The starting design is a nanobody modelled against UPF0102 protein mma_0204 from Janthinobacterium sp., with all three CDR loops resting on a target helix and the loops and strands beside it.

Target sequence: MRLPAFLRPRTAKQLAGQAGEDQALIYLQQQGLQLLERNFRCKGGEIDLLMQDGKALVFVEVRMRSEKKFGGAAASIGTAKQKRLIIAAQIYLQRYSMPPPCRFDVIAFDDKEMTWLKNAIEA

Starting nanobody: DVQLVESGGGLVQPGGSLRLSCAASGFPSSIIFMGWFRQAPGKEREFIGAILPQVGTTYYAVSEKGRFTISRDNSKNTLYLQMNSLRPEDTAVYYCAAARLTLSGVIGPESYAYWGQGTLVTVSS

In silico complex, binder last:
Amino acid sequence: MRLPAFLRPRTAKQLAGQAGEDQALIYLQQQGLQLLERNFRCKGGEIDLLMQDGKALVFVEVRMRSEKKFGGAAASIGTAKQKRLIIAAQIYLQRYSMPPPCRFDVIAFDDKEMTWLKNAIEA
Amino acid sequence: DVQLVESGGGLVQPGGSLRLSCAASGFPSSIIFMGWFRQAPGKEREFIGAILPQVGTTYYAVSEKGRFTISRDNSKNTLYLQMNSLRPEDTAVYYCAAARLTLSGVIGPESYAYWGQGTLVTVSS
């Protein structure tokens, strides 16, 4: 039996999203963060990267350029996306006997430029 | 606007029970934790416990020994603190609080951006 040629390329969109997430992970690891989990999914939400930064648990969303709303507002997350991220974070935190310090970060890609926005999710 | 209003405080005899309520309104979707704190005269605010409001999981200070229970009524957006076997040292102003992020951890009052005005509980022997 031959090894399957089932490793077909993903769509261009899937490959671009995966490549951006891979680049974000490498960058964050170079900044001293440690990966805990990728692509955490649950009922009502998902988190792209879960990282450890010292004592802090960091929930990371990776965004691709298709977010055109805004020059100055690139870090803004729509209310529906914010709700999903908060739900996913709460579900993840259930695994701790006492929740650690935590924050939300965004890695944004815009025309090949990557920006790391710490504490990017506000009220 | 976020508003937290505590109620249910009052005078109770030792060994008695009391249920505090925290009516919450105007919550942004970014709220991660809600919690109960208390402050006795001359002391710092003390963590009692917290809840993850969308999933219902609760956390308690080690010292509470199961006398206090936090619960939430999803339909009324109301947080409760059930206090049993009350003692004179439980006399304090009790506060409801909410946090968007827990940069200092869930037990630290500095992690909480929103606070109620407090409700006084007096346990008198």
């Amino acid at each position: 039996m031959r090894l399957p040629a089932f490793l077909r390329p993903r769509t261009a969109k899937q490959l671009a999203g995966q490549a951006g997430e891979d680049q974000a992970l490498i960058y964050l690891q170079q900044q001293g963060l440690q990966l805990l989990e990728r692509n955490f999914r649950c009922k009502g939400g998902e988190i792209d990267l879960l990282m450890q930064d010292g004592k802090a648990l960091v929930f990371v969303e990776v965004r691709m350029r298709s977010e055109k709303k805004f020059g100055g507002a690139a870090a803004s997350i729509g209310t529906a996306k914010q709700k999903r991220l908060i739900i996913a974070a709460q579900i993840y935190l259930q695994r701790y006997s006492m929740p650690p310090p935590c924050r939300f970060d965004v890695i944004a890609f815009d025309d090949k430029e990557m920006t790391w926005l710490k504490n990017a999710i506000e009220a | 606007d976020v508003q937290l209003v505590e109620s249910g405080g009052g005078l109770v005899q030792p060994g008695g029970s009391l249920r505090l309520s925290c009516a919450a309104s105007g919550f942004p979707s970014s709220i991660i934790f809600m919690g109960w704190f208390r402050q006795a005269p001359g002391k710092e605010r003390e963590f009692i416990g917290a809840i993850l409001p969308q999933v219902g999981t609760t956390y308690y200070a080690v010292s509470e020994k199961g006398r206090f229970t936090i619960s939430r009524d999803n339909s009324k957006n109301t947080l409760y603190l059930q206090m049993n076997s009350l003692r004179p040292e439980d006399t304090a102003v009790y506060y409801c609080a909410a946090a968007r992020l827990t940069l200092s951890g869930v037990i630290g009052p500095e992690s909480y951006a929103y606070w109620g005005q407090g409700t006084l509980v007096t346990v008198s022997s």

Residues are numbered sequentially along each chain, without an antibody scheme. In CDR1, I32 lies against target I86 and F104, and F33 against target L93 and P99. CDR2 follows the helix past target Q90 and Q94, while CDR3 meets the strand at target C102 and R103. These structures are predictions, and every verdict on binding is computed from them rather than measured. Each trial mutates the best design so far, called the reference.

What happens with Y59E and G105M? The pair is computed to be strongly unfavorable. Y59 hydrogen-bonds to the backbone of target L93 and lies along target S97, M98 and P99, while G105 only grazes target P101. The variant has no reliable pose. Trading an aromatic ring for a charge is a plausible cause, but the methionine may also contribute.

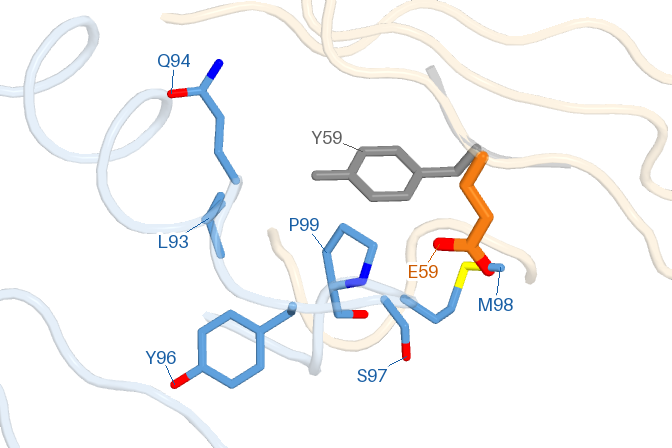
Y59E laid onto the reference pose, with the old side chain in gray, the new in orange, and target residues including L93, S97, M98 and P99 in blue. Dashes in these pictures mark polar contacts in a single prediction; the text goes by what most predictions agree on, which may be fewer bonds.

How does F33K fare? It is computed to be highly unfavorable. The phenylalanine covers target L93 and P99, and with lysine there the nanobody cannot be placed with confidence. These nonpolar side chains probably offer little compensation for burying a charge.

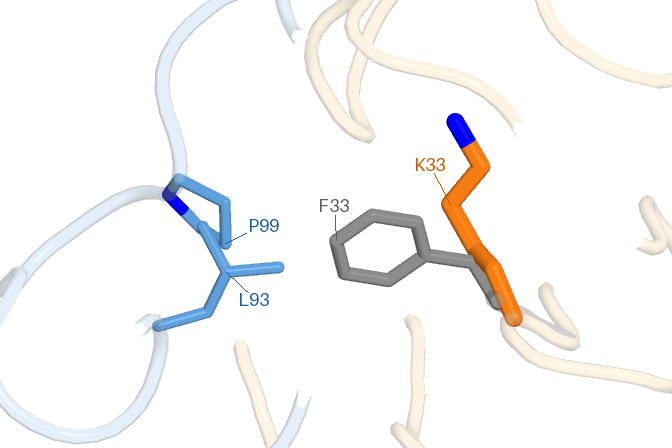
F33K superimposed on the reference pose, beside target L93 and P99.

What about F33T with V106Y? This combination is also computed to be very unfavorable, and no dependable complex emerges. Threonine offers less surface to target L93 and P99, while tyrosine adds bulk where valine meets target M98. Either could spoil the fit.

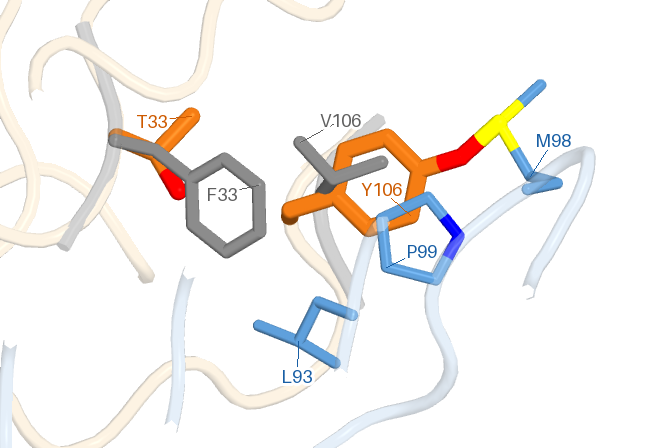
F33T and V106Y with target L93, M98 and P99.

What does I32N do? The computed effect is sharply unfavorable. I32 sits against target I86 and F104, and its backbone hydrogen-bonds to target Q90. Asparagine could in principle keep that bond, so the lack of a convincing pose suggests that the hydrophobic side chain matters.

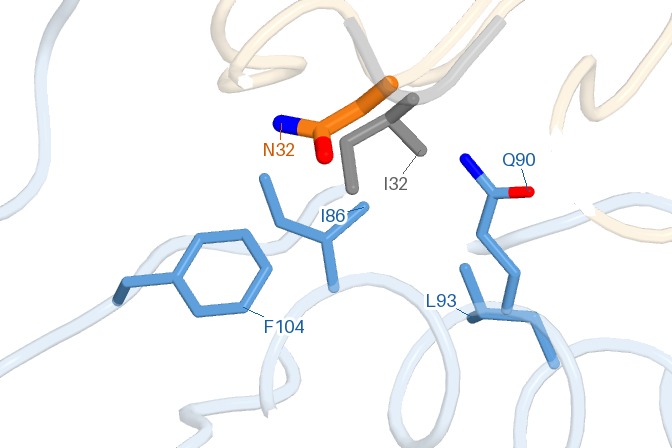
I32N among target I86, Q90, L93 and F104.

How does the design respond to L101E? This mutation is computed to be strongly unfavorable. L101 rests on target R103, so glutamate might seem a natural salt-bridge partner, yet the prediction settles on no trustworthy arrangement. Leucine's nonpolar surface appears to be worth more than a nearby opposite charge.

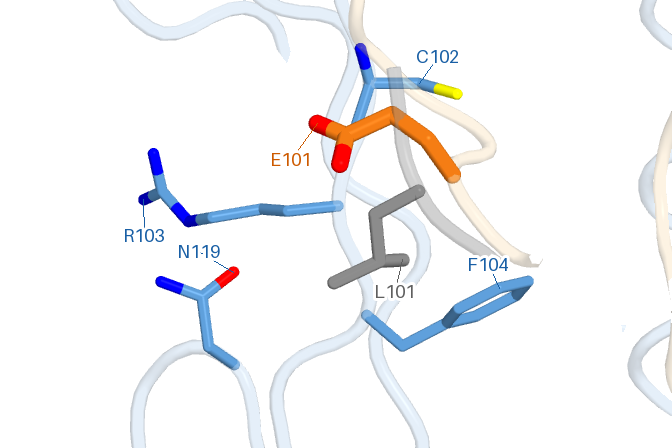
L101E laid onto the reference pose, near target C102, R103 and F104.

What comes of pairing F33W with T102V? Together they are computed to be highly unfavorable, leaving the pose uncertain. Tryptophan enlarges the ring facing target L93 and P99. Valine removes the hydroxyl through which T102 bonds to the backbone of target P100 and C102. The two effects cannot be separated here.

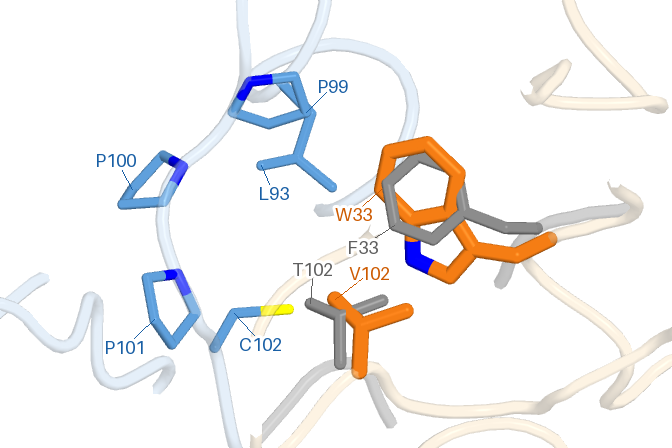
F33W and T102V with target L93, P99, P100 and C102.

Does S104T make a difference? It is computed to be about neutral, so the starting design remains the reference. Both serine and threonine merely brush target P101. Elsewhere, P28 loses contact with target A123 and S29 loses its hydrogen bond to target Q82, apparently at little cost.

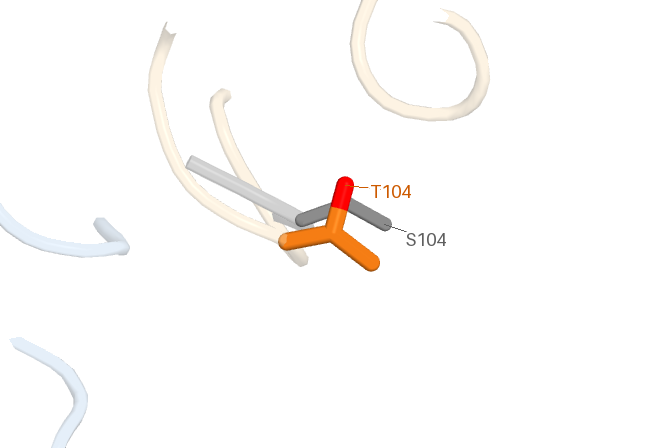
S104T, with no target residue near enough to be drawn.

What is the effect of Q54Y? It is computed to be favorable, and this variant becomes the reference. Glutamine lies against target I87 and Q90; tyrosine keeps the I87 contact and the backbone hydrogen bond to Q90, but no longer packs against that residue. The binder's P28 contact and S29 hydrogen bond drop out again. An aromatic ring may cover the hydrophobic target I87 better, although the contacts alone do not explain the gain.

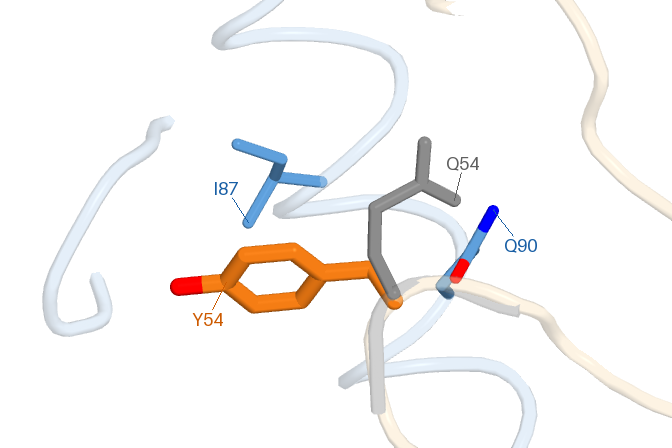
Q54Y beside target I87 and Q90.

How do V55S and L103W work together? Their computed effect is unfavorable. V55 spans target Q90, I91 and Q94, whereas serine keeps only Q90, adding a backbone hydrogen bond to it. L103 makes only glancing contacts, but tryptophan presses against target L93 and C102 and bonds to the backbone of target P100 and C102. Among other shifts, F33 loses target P99. The lost packing may outweigh the additions, though neither mutation is tested alone.

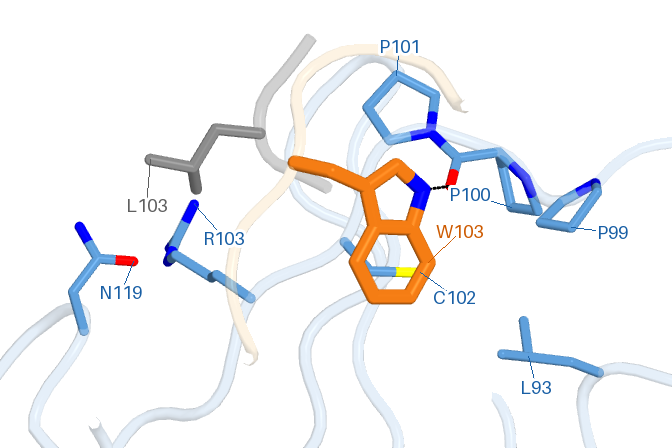
L103W with target residues including L93, P100 and C102.

What does P53V change? It is computed to make little difference and is not kept. Either residue only skims target Q90. Nearby, I32 exchanges its backbone hydrogen bond to target Q90 for packing against target I86 and Q90, and S29 leaves target K83.

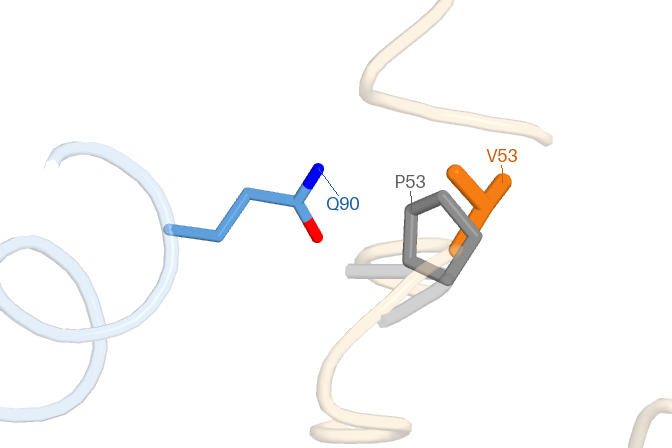
P53V next to target Q90.

And T102I? The computed result is essentially neutral, so the reference stands. In it, T102 holds target C102 through a hydrogen bond between backbones, which isoleucine preserves while adding some packing there. The hydroxyl thus seems dispensable in this setting, casting suspicion on F33W in the earlier pairing with T102V.

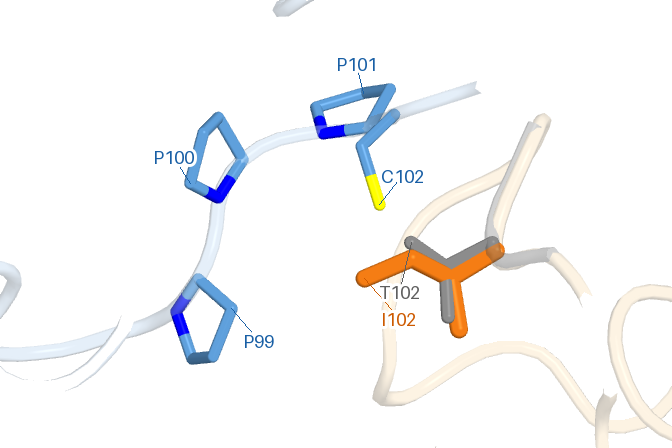
T102I alongside target P99, P100, P101 and C102.

Where do L52I and P53A lead? The variant is computed to be strongly unfavorable. Isoleucine retains leucine's contacts with target Q90 and L93 and adds target Q94, while alanine, like proline, scarcely reaches target Q90. I32 trades its hydrogen bond to that glutamine for packing. These contacts do not explain so large a drop. Since position 53 tolerates valine, the altered branching at 52 is a suspect, but an unproven one.

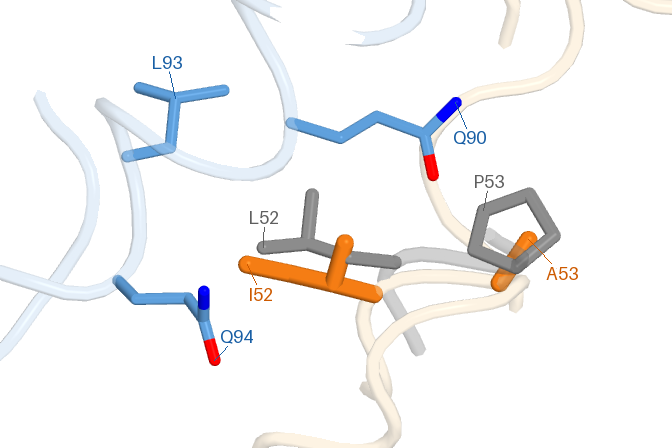
L52I and P53A with target Q90, L93 and Q94.

What follows from L52D with Y54W? The outcome is computed to be very unfavorable, with no credible placement of the nanobody. Aspartate brings a charge to where leucine meets target Q90 and L93, which is probably costly. The larger ring at 54, facing target I87, could share the blame.

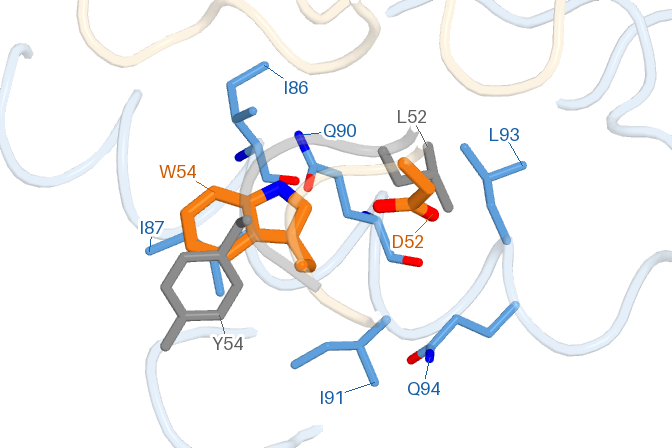
L52D and Y54W overlaid on the reference pose, with target residues including I87, Q90 and L93.

How about I31Q and V55L? These too are computed to be highly unfavorable, and the pose is unresolved. In the reference, I31 bonds through its backbone to target Q90, and V55 fits against target Q90, I91 and Q94. Leucine might crowd the helix, or glutamine might unsettle CDR1.

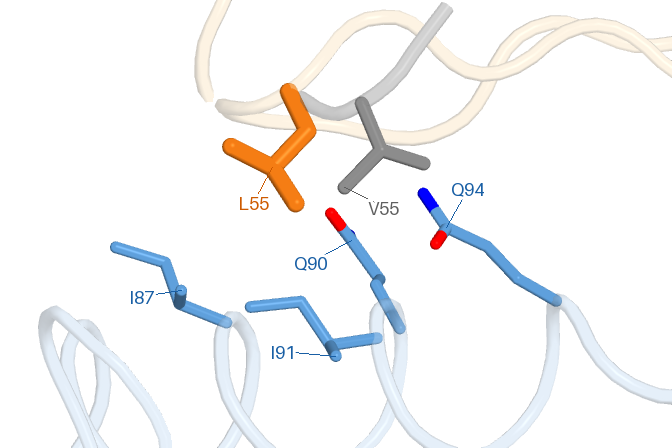
V55L near target I87, Q90, I91 and Q94.

Do F27V and S30D shift the balance? They are computed to leave it about level and are not carried forward. Neither residue at 27 touches the target consistently. S30 sits at the edge of target Q82 and I86, and aspartate makes fuller contact with the latter. I32 also gains target I86 but loses its bond to target Q90, while Y59 regains its bond to the backbone of target L93.

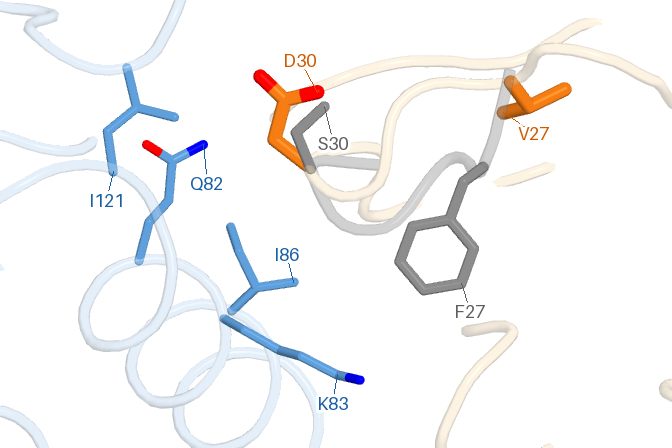
F27V and S30D with target Q82, K83, I86 and I121.

What if P53V comes with R100G? This pair is computed to be favorable, and both mutations join Q54Y in the reference. Position 53 still only skims target Q90. R100 leans on target E122, whereas glycine just grazes target A123. Meanwhile L101 gains contact with target F59, and I32 makes the same exchange seen with P53V alone. Because that single mutation is neutral, the gain probably depends on R100G, which may free CDR3 to seat L101 more snugly.

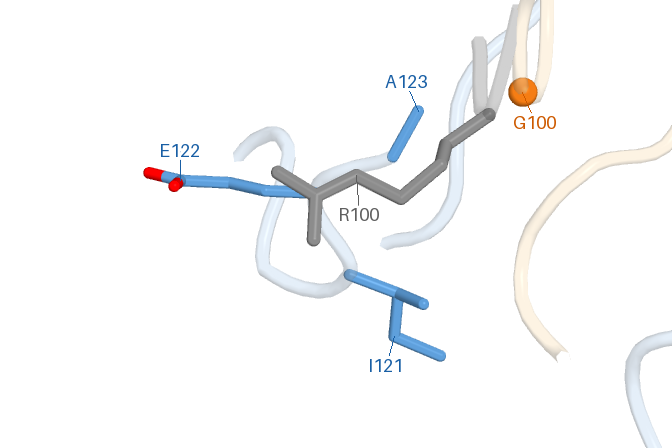
R100G beside target I121, E122 and A123.

How does L52R turn out? It is computed to be severely unfavorable. Leucine's fit against target Q90 and L93 gives way to a complex that cannot be modelled reliably. Arginine is long and charged, and all the trials at 52 are consistent with a site that prefers leucine's shape and nonpolar character.

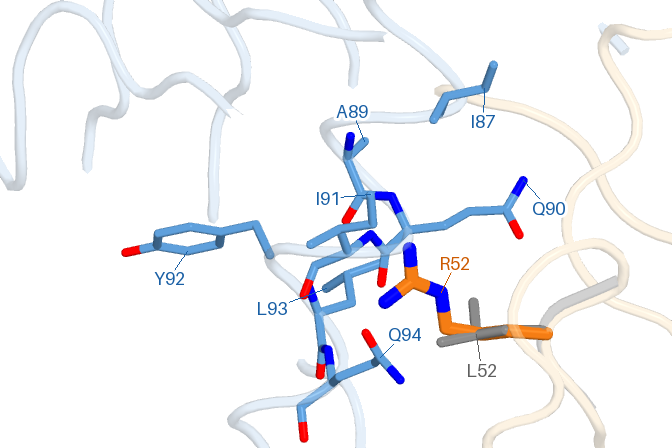
L52R placed on the reference pose, with target residues including Q90, L93 and Q94.

What does L101R bring? The mutation is computed to be unfavorable. L101 now nestles against target F59, C102, R103 and F104. Of these, arginine keeps only R103, while reaching target N119 and forming a salt bridge with target E122. Elsewhere, T102 gains a hydrogen bond to target C102, and I32 loses target I86. As with glutamate, charge seems a poor substitute for hydrophobic packing here.

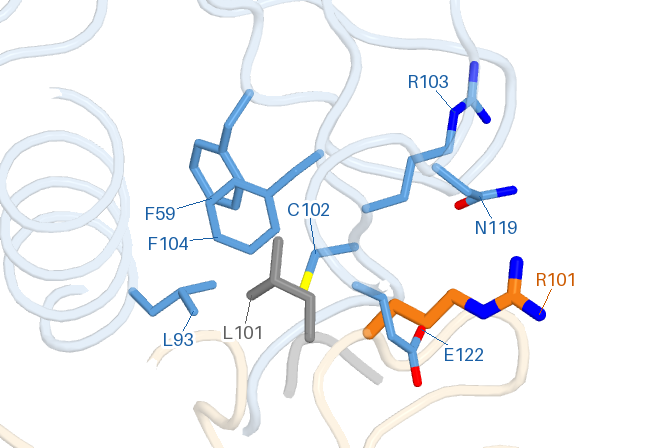
L101R among target residues including F59, R103, F104, N119 and E122.

The best design overall carries P53V, Q54Y and R100G. It is computed to be far more favorable than the start, and its interface is predicted with confidence.

Final nanobody: DVQLVESGGGLVQPGGSLRLSCAASGFPSSIIFMGWFRQAPGKEREFIGAILVYVGTTYYAVSEKGRFTISRDNSKNTLYLQMNSLRPEDTAVYYCAAAGLTLSGVIGPESYAYWGQGTLVTVSS

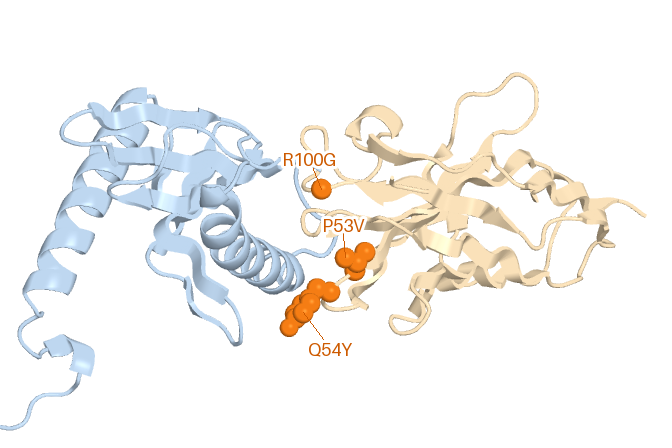
The whole final complex, with the target in pale blue, the binder in pale orange and the side chains that differ from the start as orange spheres.

For this target, the predictions favor a binder with closely fitted nonpolar side chains: I32 on target I86, F33 on target L93 and P99, L52 on target Q90 and L93, and L101 on target F59 and F104. Along the helix they prefer tyrosine at 54, over target I87. They also support keeping the compact V55 and aromatic Y59, though that evidence comes only from paired mutations. In CDR3, they favor glycine at 100, tested together with valine at 53, while 102 can be threonine or isoleucine with its backbone bond to target C102 intact.

Peripheral binder positions 27, 30 and 104 tolerate the changes tried. The clearest things to avoid are charge at 33, 52 or 101 and a polar residue such as asparagine at 32. Even a new salt bridge is not predicted to repay the hydrophobic packing it displaces.